User: Which surface of the target, a 2Fe-2S iron-sulfur cluster-binding protein from Sphingobacterium, does this nanobody cover?

Target: MELINYKKVNIEVIDRDGSQKKNTIEINTEDNLMEVLKKSNYDMRATCGGMGLCADCHCEILSGFNNFPALTDQECETLDTLPMIFPKSRLACQIRTGIYLSNIKIRLINLL

Starting nanobody: EVQLVESGGGLVQAGGSLRLSCVASGITLSNRILAWYRQPPGNERDWVATILRRRISYADSVKGRFTVSRDNAKNTLYLQMNSLEPEDTATYYCWDEGDDIWGQGTLVTVSS

Here is the predicted structure of the unmutated complex.
């Protein structure tokens, strides 16, 4: 039996109804932020399986933004389909988990 | 390397119009969110508008009065401001999400 060491970090999430909660999430190289939010019982309809083809995981990074990956052509194309975008709009499925998520604050954007 | 330079600010009477320009240099990729912000005297910066490729989003306070456009050949972002009100008085900044770069700002003063 191999013991799997998980790192846990805290993130602050403002849900679509405006409620705000601190969440302890597990960090591993296999998960993206959308999957972690889904495990934390946030409504994440991952129709495209995390490929960045659907906008169900649209969020805005309010603070703590460091070392996030650059926007790809696909993420830009998907964000362009949204009725509204914000300066730090991202698709949560395009953000891998990592220590850099520690103490970020995000807002989940209304589903289409 | 990346520089943003705003221009076009000035003194204008309420009800008037101005067009601001933001000339960018050093940008080599188009996958970037660009935004206009404004900072009223003695206050924090407020979001005004965001543009990605085709999607443009506006703050409610300026919707219908302000229009963003882009001229990619001139690497320039524009903000057309119509029906100006004294509360629009602020230093206006453009911002580049990709490099988290701000311009130096251009002052708009709207007199009643």
């Amino acid at each position: 039996m191999e013991l799997i060491n998980y790192k846990k970090v805290n993130i602050e999430v403002i849900d679509r109804d405006g409620s705000q909660k601190k969440n302890t999430i597990e960090i591993n190289t296999e998960d993206n932020l959308m999957e972690v939010l889904k495990k934390s019982n946030y409504d994440m309809r991952a129709t495209c399986g995390g490929m960045g083809l659907c906008a169900d995981c649209h969020c805005e990074i309010l603070s703590g933004f460091n070392n996030f990956p650059a926007l790809t052509d696909q993420e830009c194309e998907t964000l362009d389909t949204l009725p509204m975008i914000f300066p730090k709009s991202r698709l949560a499925c395009q953000i891998r988990t990592g220590i850099y998520l520690s103490n970020i604050k995000i807002r989940l954007i209304n589903l289409l | 390397e990346v520089q943003l330079v705003e221009s076009g600010g000035g003194l204008v009477q309420a009800g008037g119009s101005l067009r601001l320009s933001c000339v960018a240099s050093g940008i080599t990729l188009s996958n970037r969110i660009l935004a206009w912000y404004r900072q009223p005297p003695g206050n924090e910066r407020d979001w005004v508008a965001t543009i990605l490729r085709r999607r443009i989003s506006y703050a409610d306070s300026v919707k219908g009065r302000f229009t963003v456009s882009r001229d990619n050949a001139k690497n320039t972002l524009y903000l057309q401001m119509n029906s100006l009100e004294p509360e629009d008085t602020a230093t206006y900044y453009c911002w580049d999400e990709g490099d988290d770069i701000w311009g130096q700002g251009t002052l708009v003063t709207v007199s009643s």

Advisor: It covers an acidic helix bearing target D73, C76 and D80, and a largely hydrophobic loop from P83 to P87. Numbering is sequential along each chain, with no antibody scheme. All structures and outcomes here are a model's predictions, not laboratory measurements.

User: Each round starts from the best design so far. What do the binder swaps N31G and R54K do?

Advisor: They are predicted to be tolerated, with no gain, so the start stays. In CDR1, glycine gives up N31's hydrogen bond to target D73. In CDR2, lysine loses R54's salt bridge to target D80 but keeps the backbone hydrogen bond. Neither lost interaction seems essential.

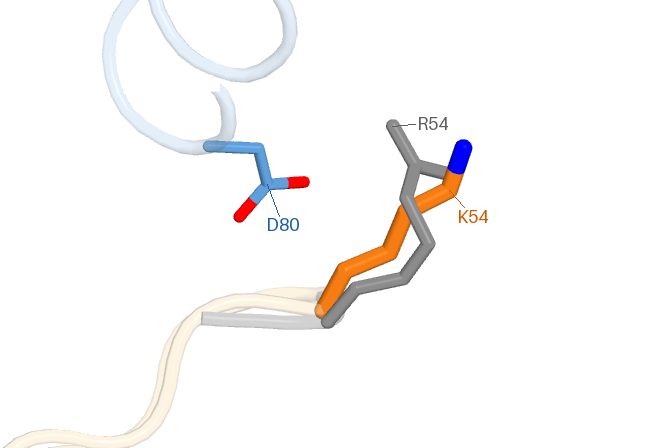
R54K beside target D80, with the old side chain gray, the new one orange and target residues blue. Here and below, any dashes link polar atoms that lie close in one sampled model; the description keeps to bonds found in a majority of the models.

User: What about I33M with E97F?

Advisor: That is predicted to be severely damaging. Binder I33 rested against target L71 and P87, while E97 in CDR3 grazed F65, L71 and P87. The variant cannot be placed reliably, so the cause is unclear.

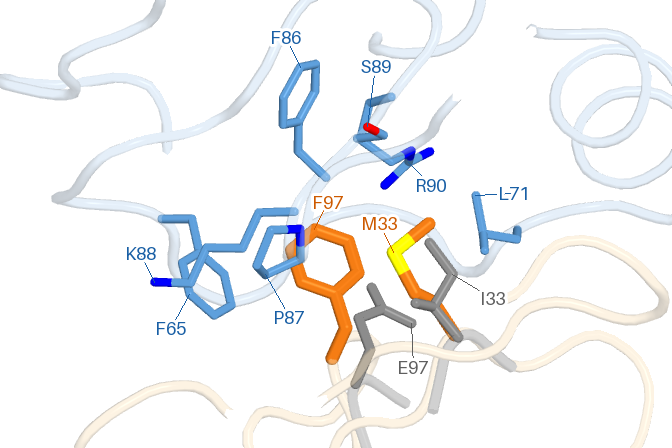
I33M and E97F near target F65, L71 and P87.

User: And N31Y with I33T?

Advisor: Heavy damage is predicted, again without a trustworthy pose. Tyrosine adds bulk beside target D73 and C76, and threonine puts a smaller, polar group by L71 and P87. Either could be responsible.

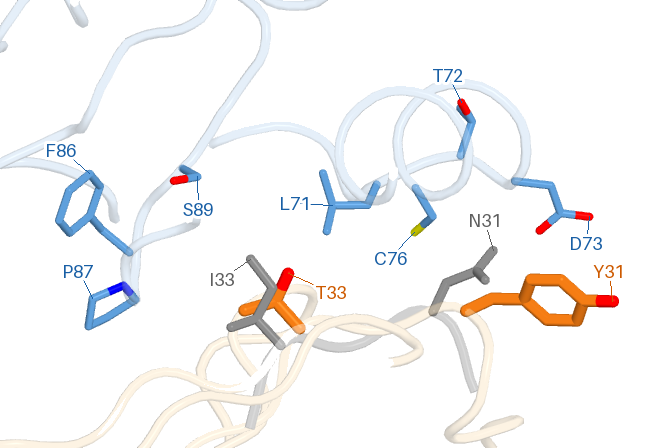
N31Y and I33T near target L71, D73, C76 and P87.

User: Suppose I33T comes with T50I instead?

Advisor: The pair is predicted to be damaging. Binder T33 loses target P87 and only brushes L71, suggesting it underfills that hydrophobic spot. In CDR2, position 50 trades target F86 for P87 while keeping I85. Binder R53 also loses its backbone hydrogen bond to D80.

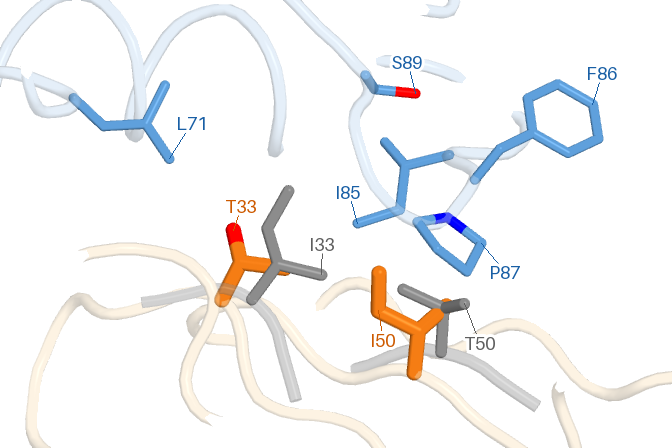
T50I and I33T with target L71, I85, F86 and P87.

User: How do N31H and T50W fare?

Advisor: They are predicted to be very damaging, and no dependable pose emerges. Binder T50 lay against target I85 and F86, where tryptophan may not fit, though histidine's effect beside D73 cannot be separated out.

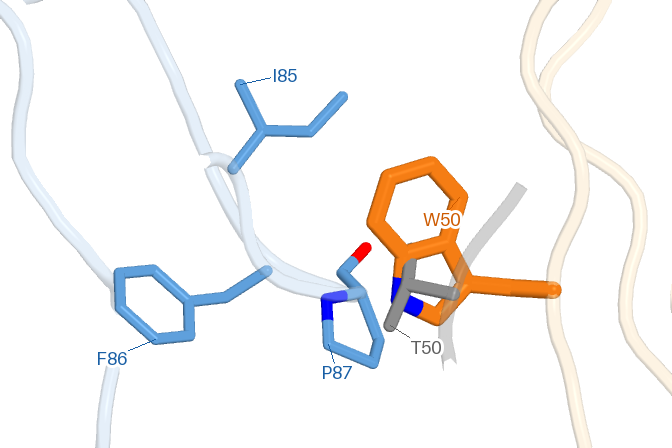
T50W beside target I85, F86 and P87.

User: What happens with N31E and I33F?

Advisor: These swaps are predicted to be tolerated, leaving the start as the best design so far. Binder E31 loses target D73 and C76, perhaps through charge repulsion. F33 keeps L71 and P87 and adds I85, so a larger hydrophobic group can apparently fit.

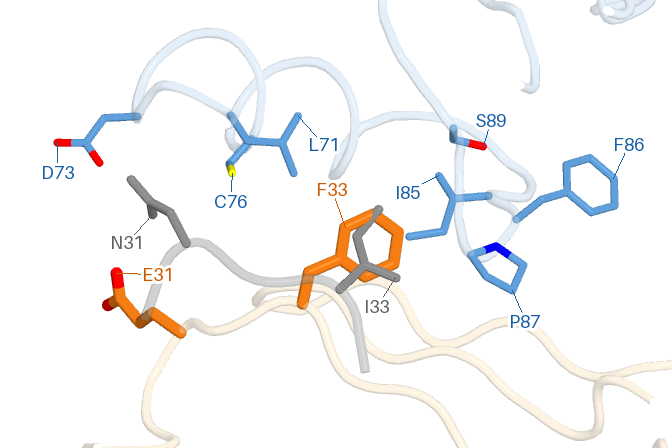
I33F and N31E near target L71, D73, I85 and P87.

User: And E97Q with D100W, both in CDR3?

Advisor: This round is predicted to be advantageous, and both swaps carry forward. Where glutamate only skimmed the surface, binder Q97 hydrogen-bonds to the backbone of target P87 and S89, plausibly because an amide can donate hydrogen bonds. Position 100, previously without steady contact, now meets target I61, F65 and K88. Binder I33 gains S89, although R53 loses its bonds to D73 and D80.

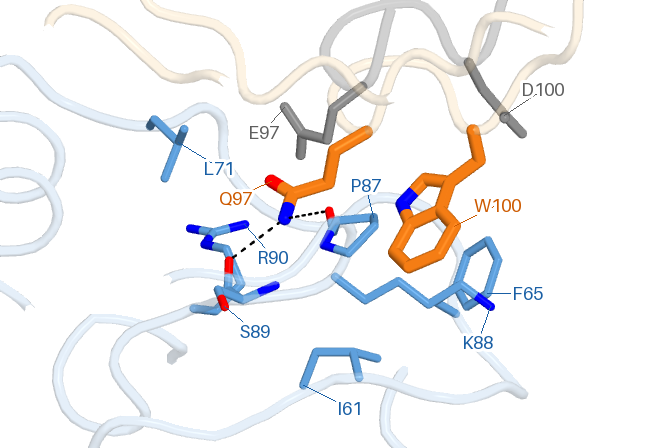
E97Q and D100W with target I61, F65, P87, K88 and S89.

User: What follows from R55K and W100E?

Advisor: They are predicted to be advantageous and join the best design so far. Binder K55 keeps arginine's contacts with target D80, L82, P83 and I85, adding a hydrogen bond to the P83 backbone. E100 gives up I61 and K88 but lies against G64 and F65, bonding to the F65 backbone. Q97 also settles against F65. The added backbone bonds may explain the gain.

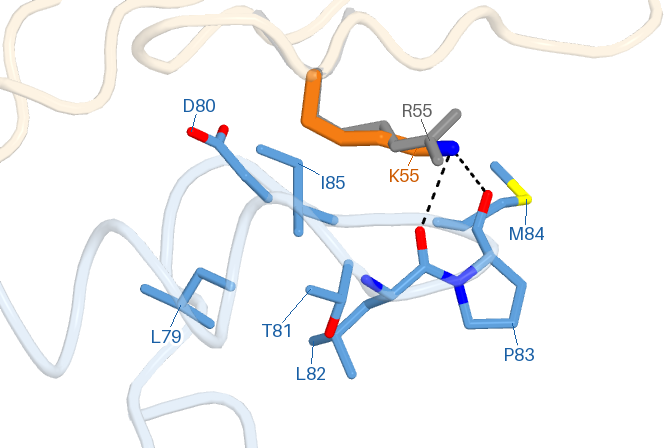
R55K among target D80, L82, P83 and I85.

User: How about Y58F and G98E?

Advisor: The prediction is advantageous, so both are kept. Binder position 58, in CDR2, grazes target M84 with or without its hydroxyl, and E98 in CDR3 just reaches A70, where glycine made no steady contact. Such faint contacts do not explain the improvement.

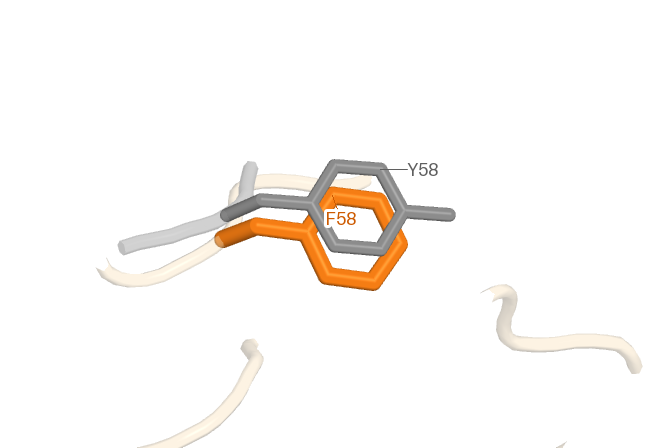
Y58F, with no target residue close enough to draw.

User: What do R53N and S57T do in CDR2?

Advisor: Together they are predicted to be damaging. In the best design so far, binder R53 forms salt bridges with target D73 and E77, whereas neutral asparagine only brushes C76 and D80. T57 preserves serine's M84 contact and I85 backbone bond. Lost charge pairing is a plausible cause, though binder I33, W47 and K55 also shed contacts.

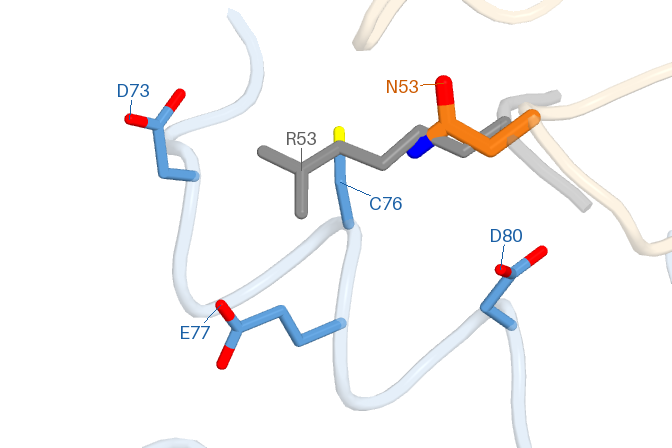
R53N facing target D73, C76, E77 and D80.

User: And F58M with E100D?

Advisor: Those are predicted to be strongly damaging. Binder M58 still skims target M84. Aspartate keeps the charge at 100 but seems too short, losing G64 and F65, backbone bond included, and merely grazing N66. Binder W47 and T50 also lose contacts with the hydrophobic loop.

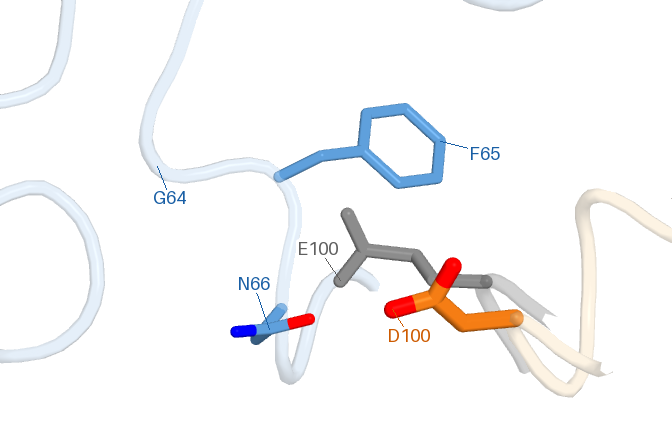
E100D beside target G64, F65 and N66.

User: What about T50I with F58E?

Advisor: The predicted result is severely damaging. Binder I50 meets target I85, F86 and P87, as threonine now does, and E58 still grazes M84. The losses lie elsewhere: binder I33 leaves S89, A35 leaves P87 and E100 leaves G64, hinting at a shifted fit.

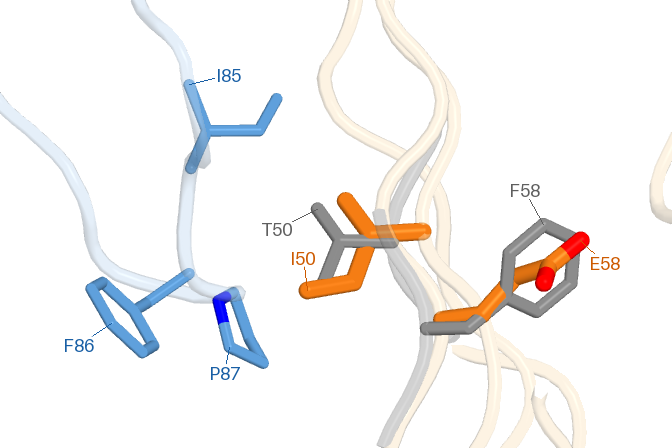
T50I and F58E, with target I85, F86 and P87.

User: And T50I with F58L?

Advisor: This is predicted to be damaging, though less so. Binder I50 keeps the same partners, L58 drifts off target M84, and A35 and W47 lose loop contacts. Only position 58 differs from the previous round, so leucine appears preferable to glutamate there, perhaps by supporting the nanobody's own structure.

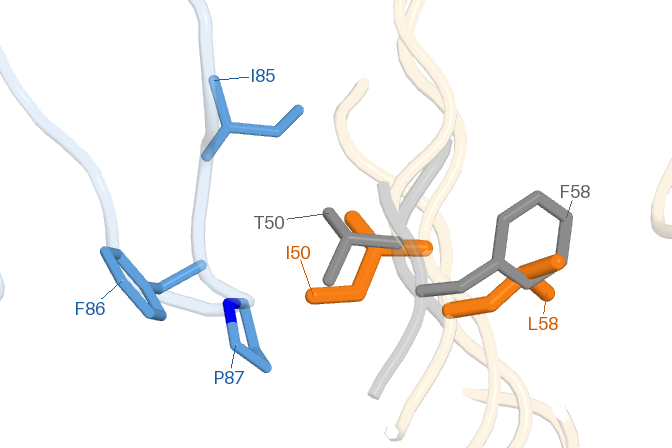
T50I and F58L, with target I85, F86 and P87.

User: What if F58L accompanies I33V?

Advisor: That combination is predicted to be highly damaging. Binder V33 retains target P87 but loses L71 and S89, suggesting that valine lacks the reach. L58 brushes M84, while K55 lets go of P83 and E100 of G64.

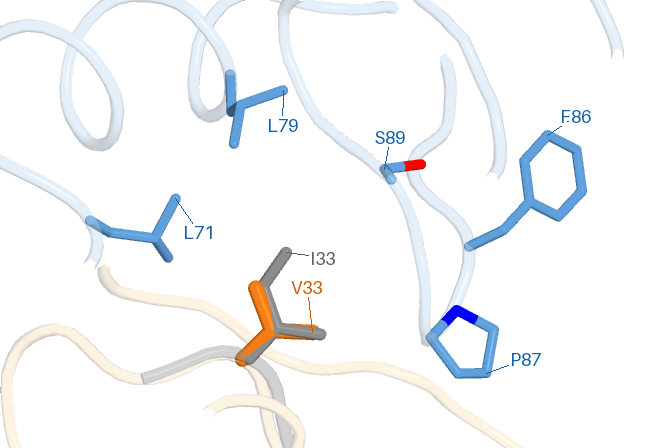
I33V near target L71, P87 and S89.

User: How do N31K and T50N turn out?

Advisor: They are predicted to be damaging. Binder K31 turns the hydrogen bond with target D73 into a salt bridge, and N50 bonds to the I85 backbone while still touching F86 and P87. But I33 loses L71 and S89, and E100 loses G64, so the new polar bonds may come at the expense of overall fit.

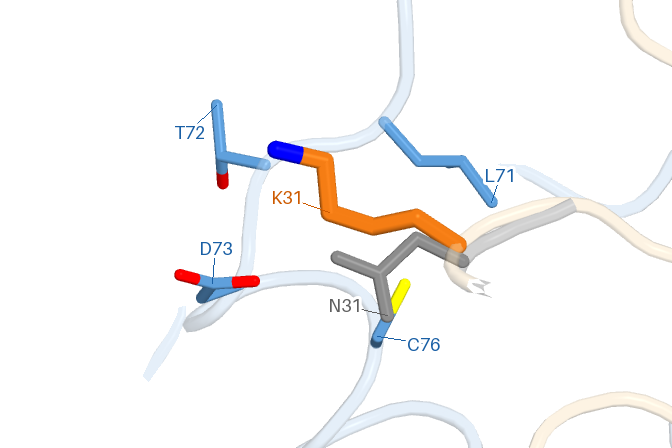
N31K beside target D73 and C76.

User: What about L52F and E98Q?

Advisor: The model rates them very damaging. In CDR2, F52 extends leucine's contacts with target C76 and L79 to D80 and I85, and Q98 sits closer against A70. However, binder N31 loses D73 and C76, and I33 trades S89 for I85. The ring may be pushing CDR1 aside.

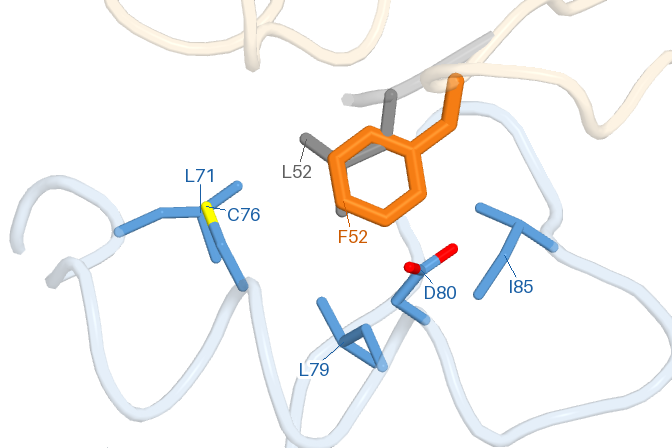
L52F among target C76, L79, D80 and I85.

User: And L52W with Q97V?

Advisor: Severe damage is predicted, with no reliable placement. Tryptophan may crowd target C76 and L79, and valine's side chain cannot hydrogen-bond to the P87 and S89 backbone.

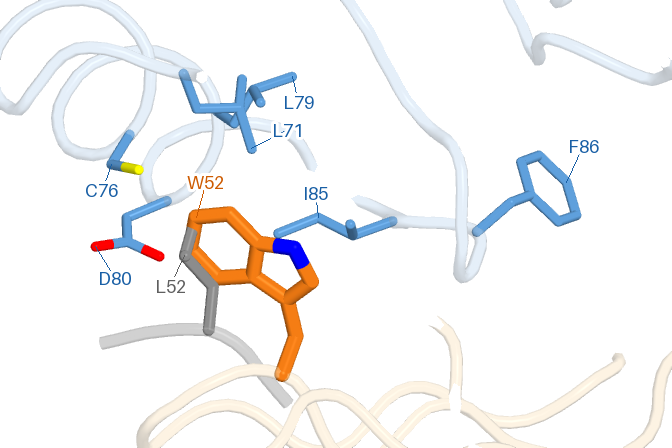
L52W near target C76, L79 and I85.

User: What do T50I and L52V do?

Advisor: They are predicted to be strongly damaging. Binder I50 keeps its loop partners, but V52 exchanges target C76 and L79 for D80 and I85. N31 loses D73 and C76, and I33 loses L71. Valine may be too short to seat the helix, though T50I could share the blame.

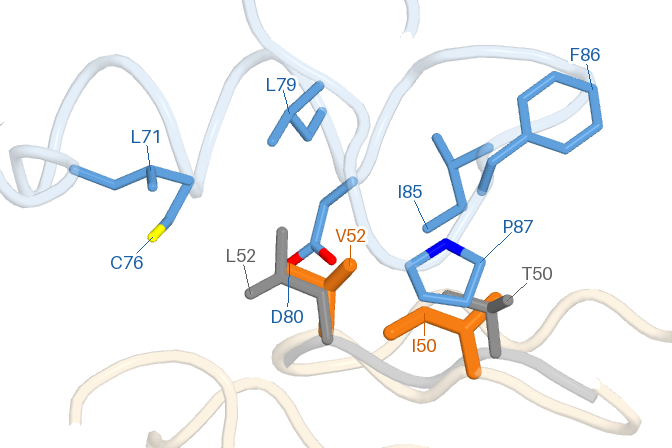
L52V and T50I with target C76, L79, D80 and I85.

User: Which design is best overall?

Advisor: The one reached in round nine, with R55K, Y58F, E97Q, G98E and D100E. It is predicted to be far better than the start, with a confidently modelled interface.

Final nanobody: EVQLVESGGGLVQAGGSLRLSCVASGITLSNRILAWYRQPPGNERDWVATILRRKISFADSVKGRFTVSRDNAKNTLYLQMNSLEPEDTATYYCWDQEDEIWGQGTLVTVSS

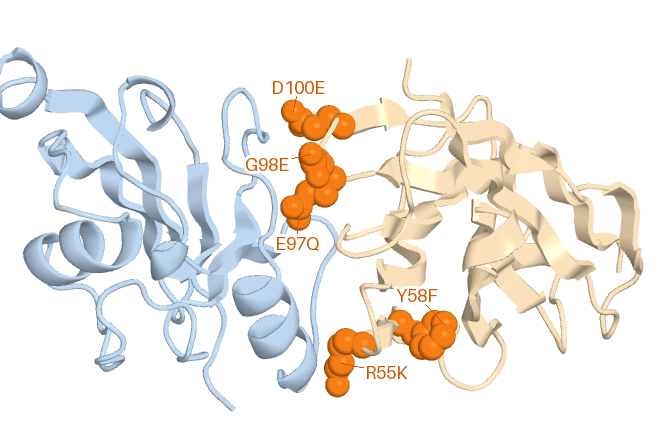
The final complex, with the target pale blue, the binder pale orange and changed side chains as orange spheres.

User: What does this target want from a binder?

Advisor: The predictions favor hydrophobic cover around target P87, supplied by binder I33, A35, Y37, W47, T50 and W95. Along the helix, they favor leucine at 52 and positive side chains at 53 and 54 facing D73, E77 and D80. Exposed target backbone suits hydrogen-bonding partners: K55 for L82 and P83, S57 for I85, Q97 for P87 and S89, and E100 for F65. Position 31 looks more forgiving.

They disfavor shortening 33 or 100, resizing 52, removing the charge at 53, replacing T50 and losing the aromatic ring at 58. Because the swaps came in pairs, each single-position preference remains an inference.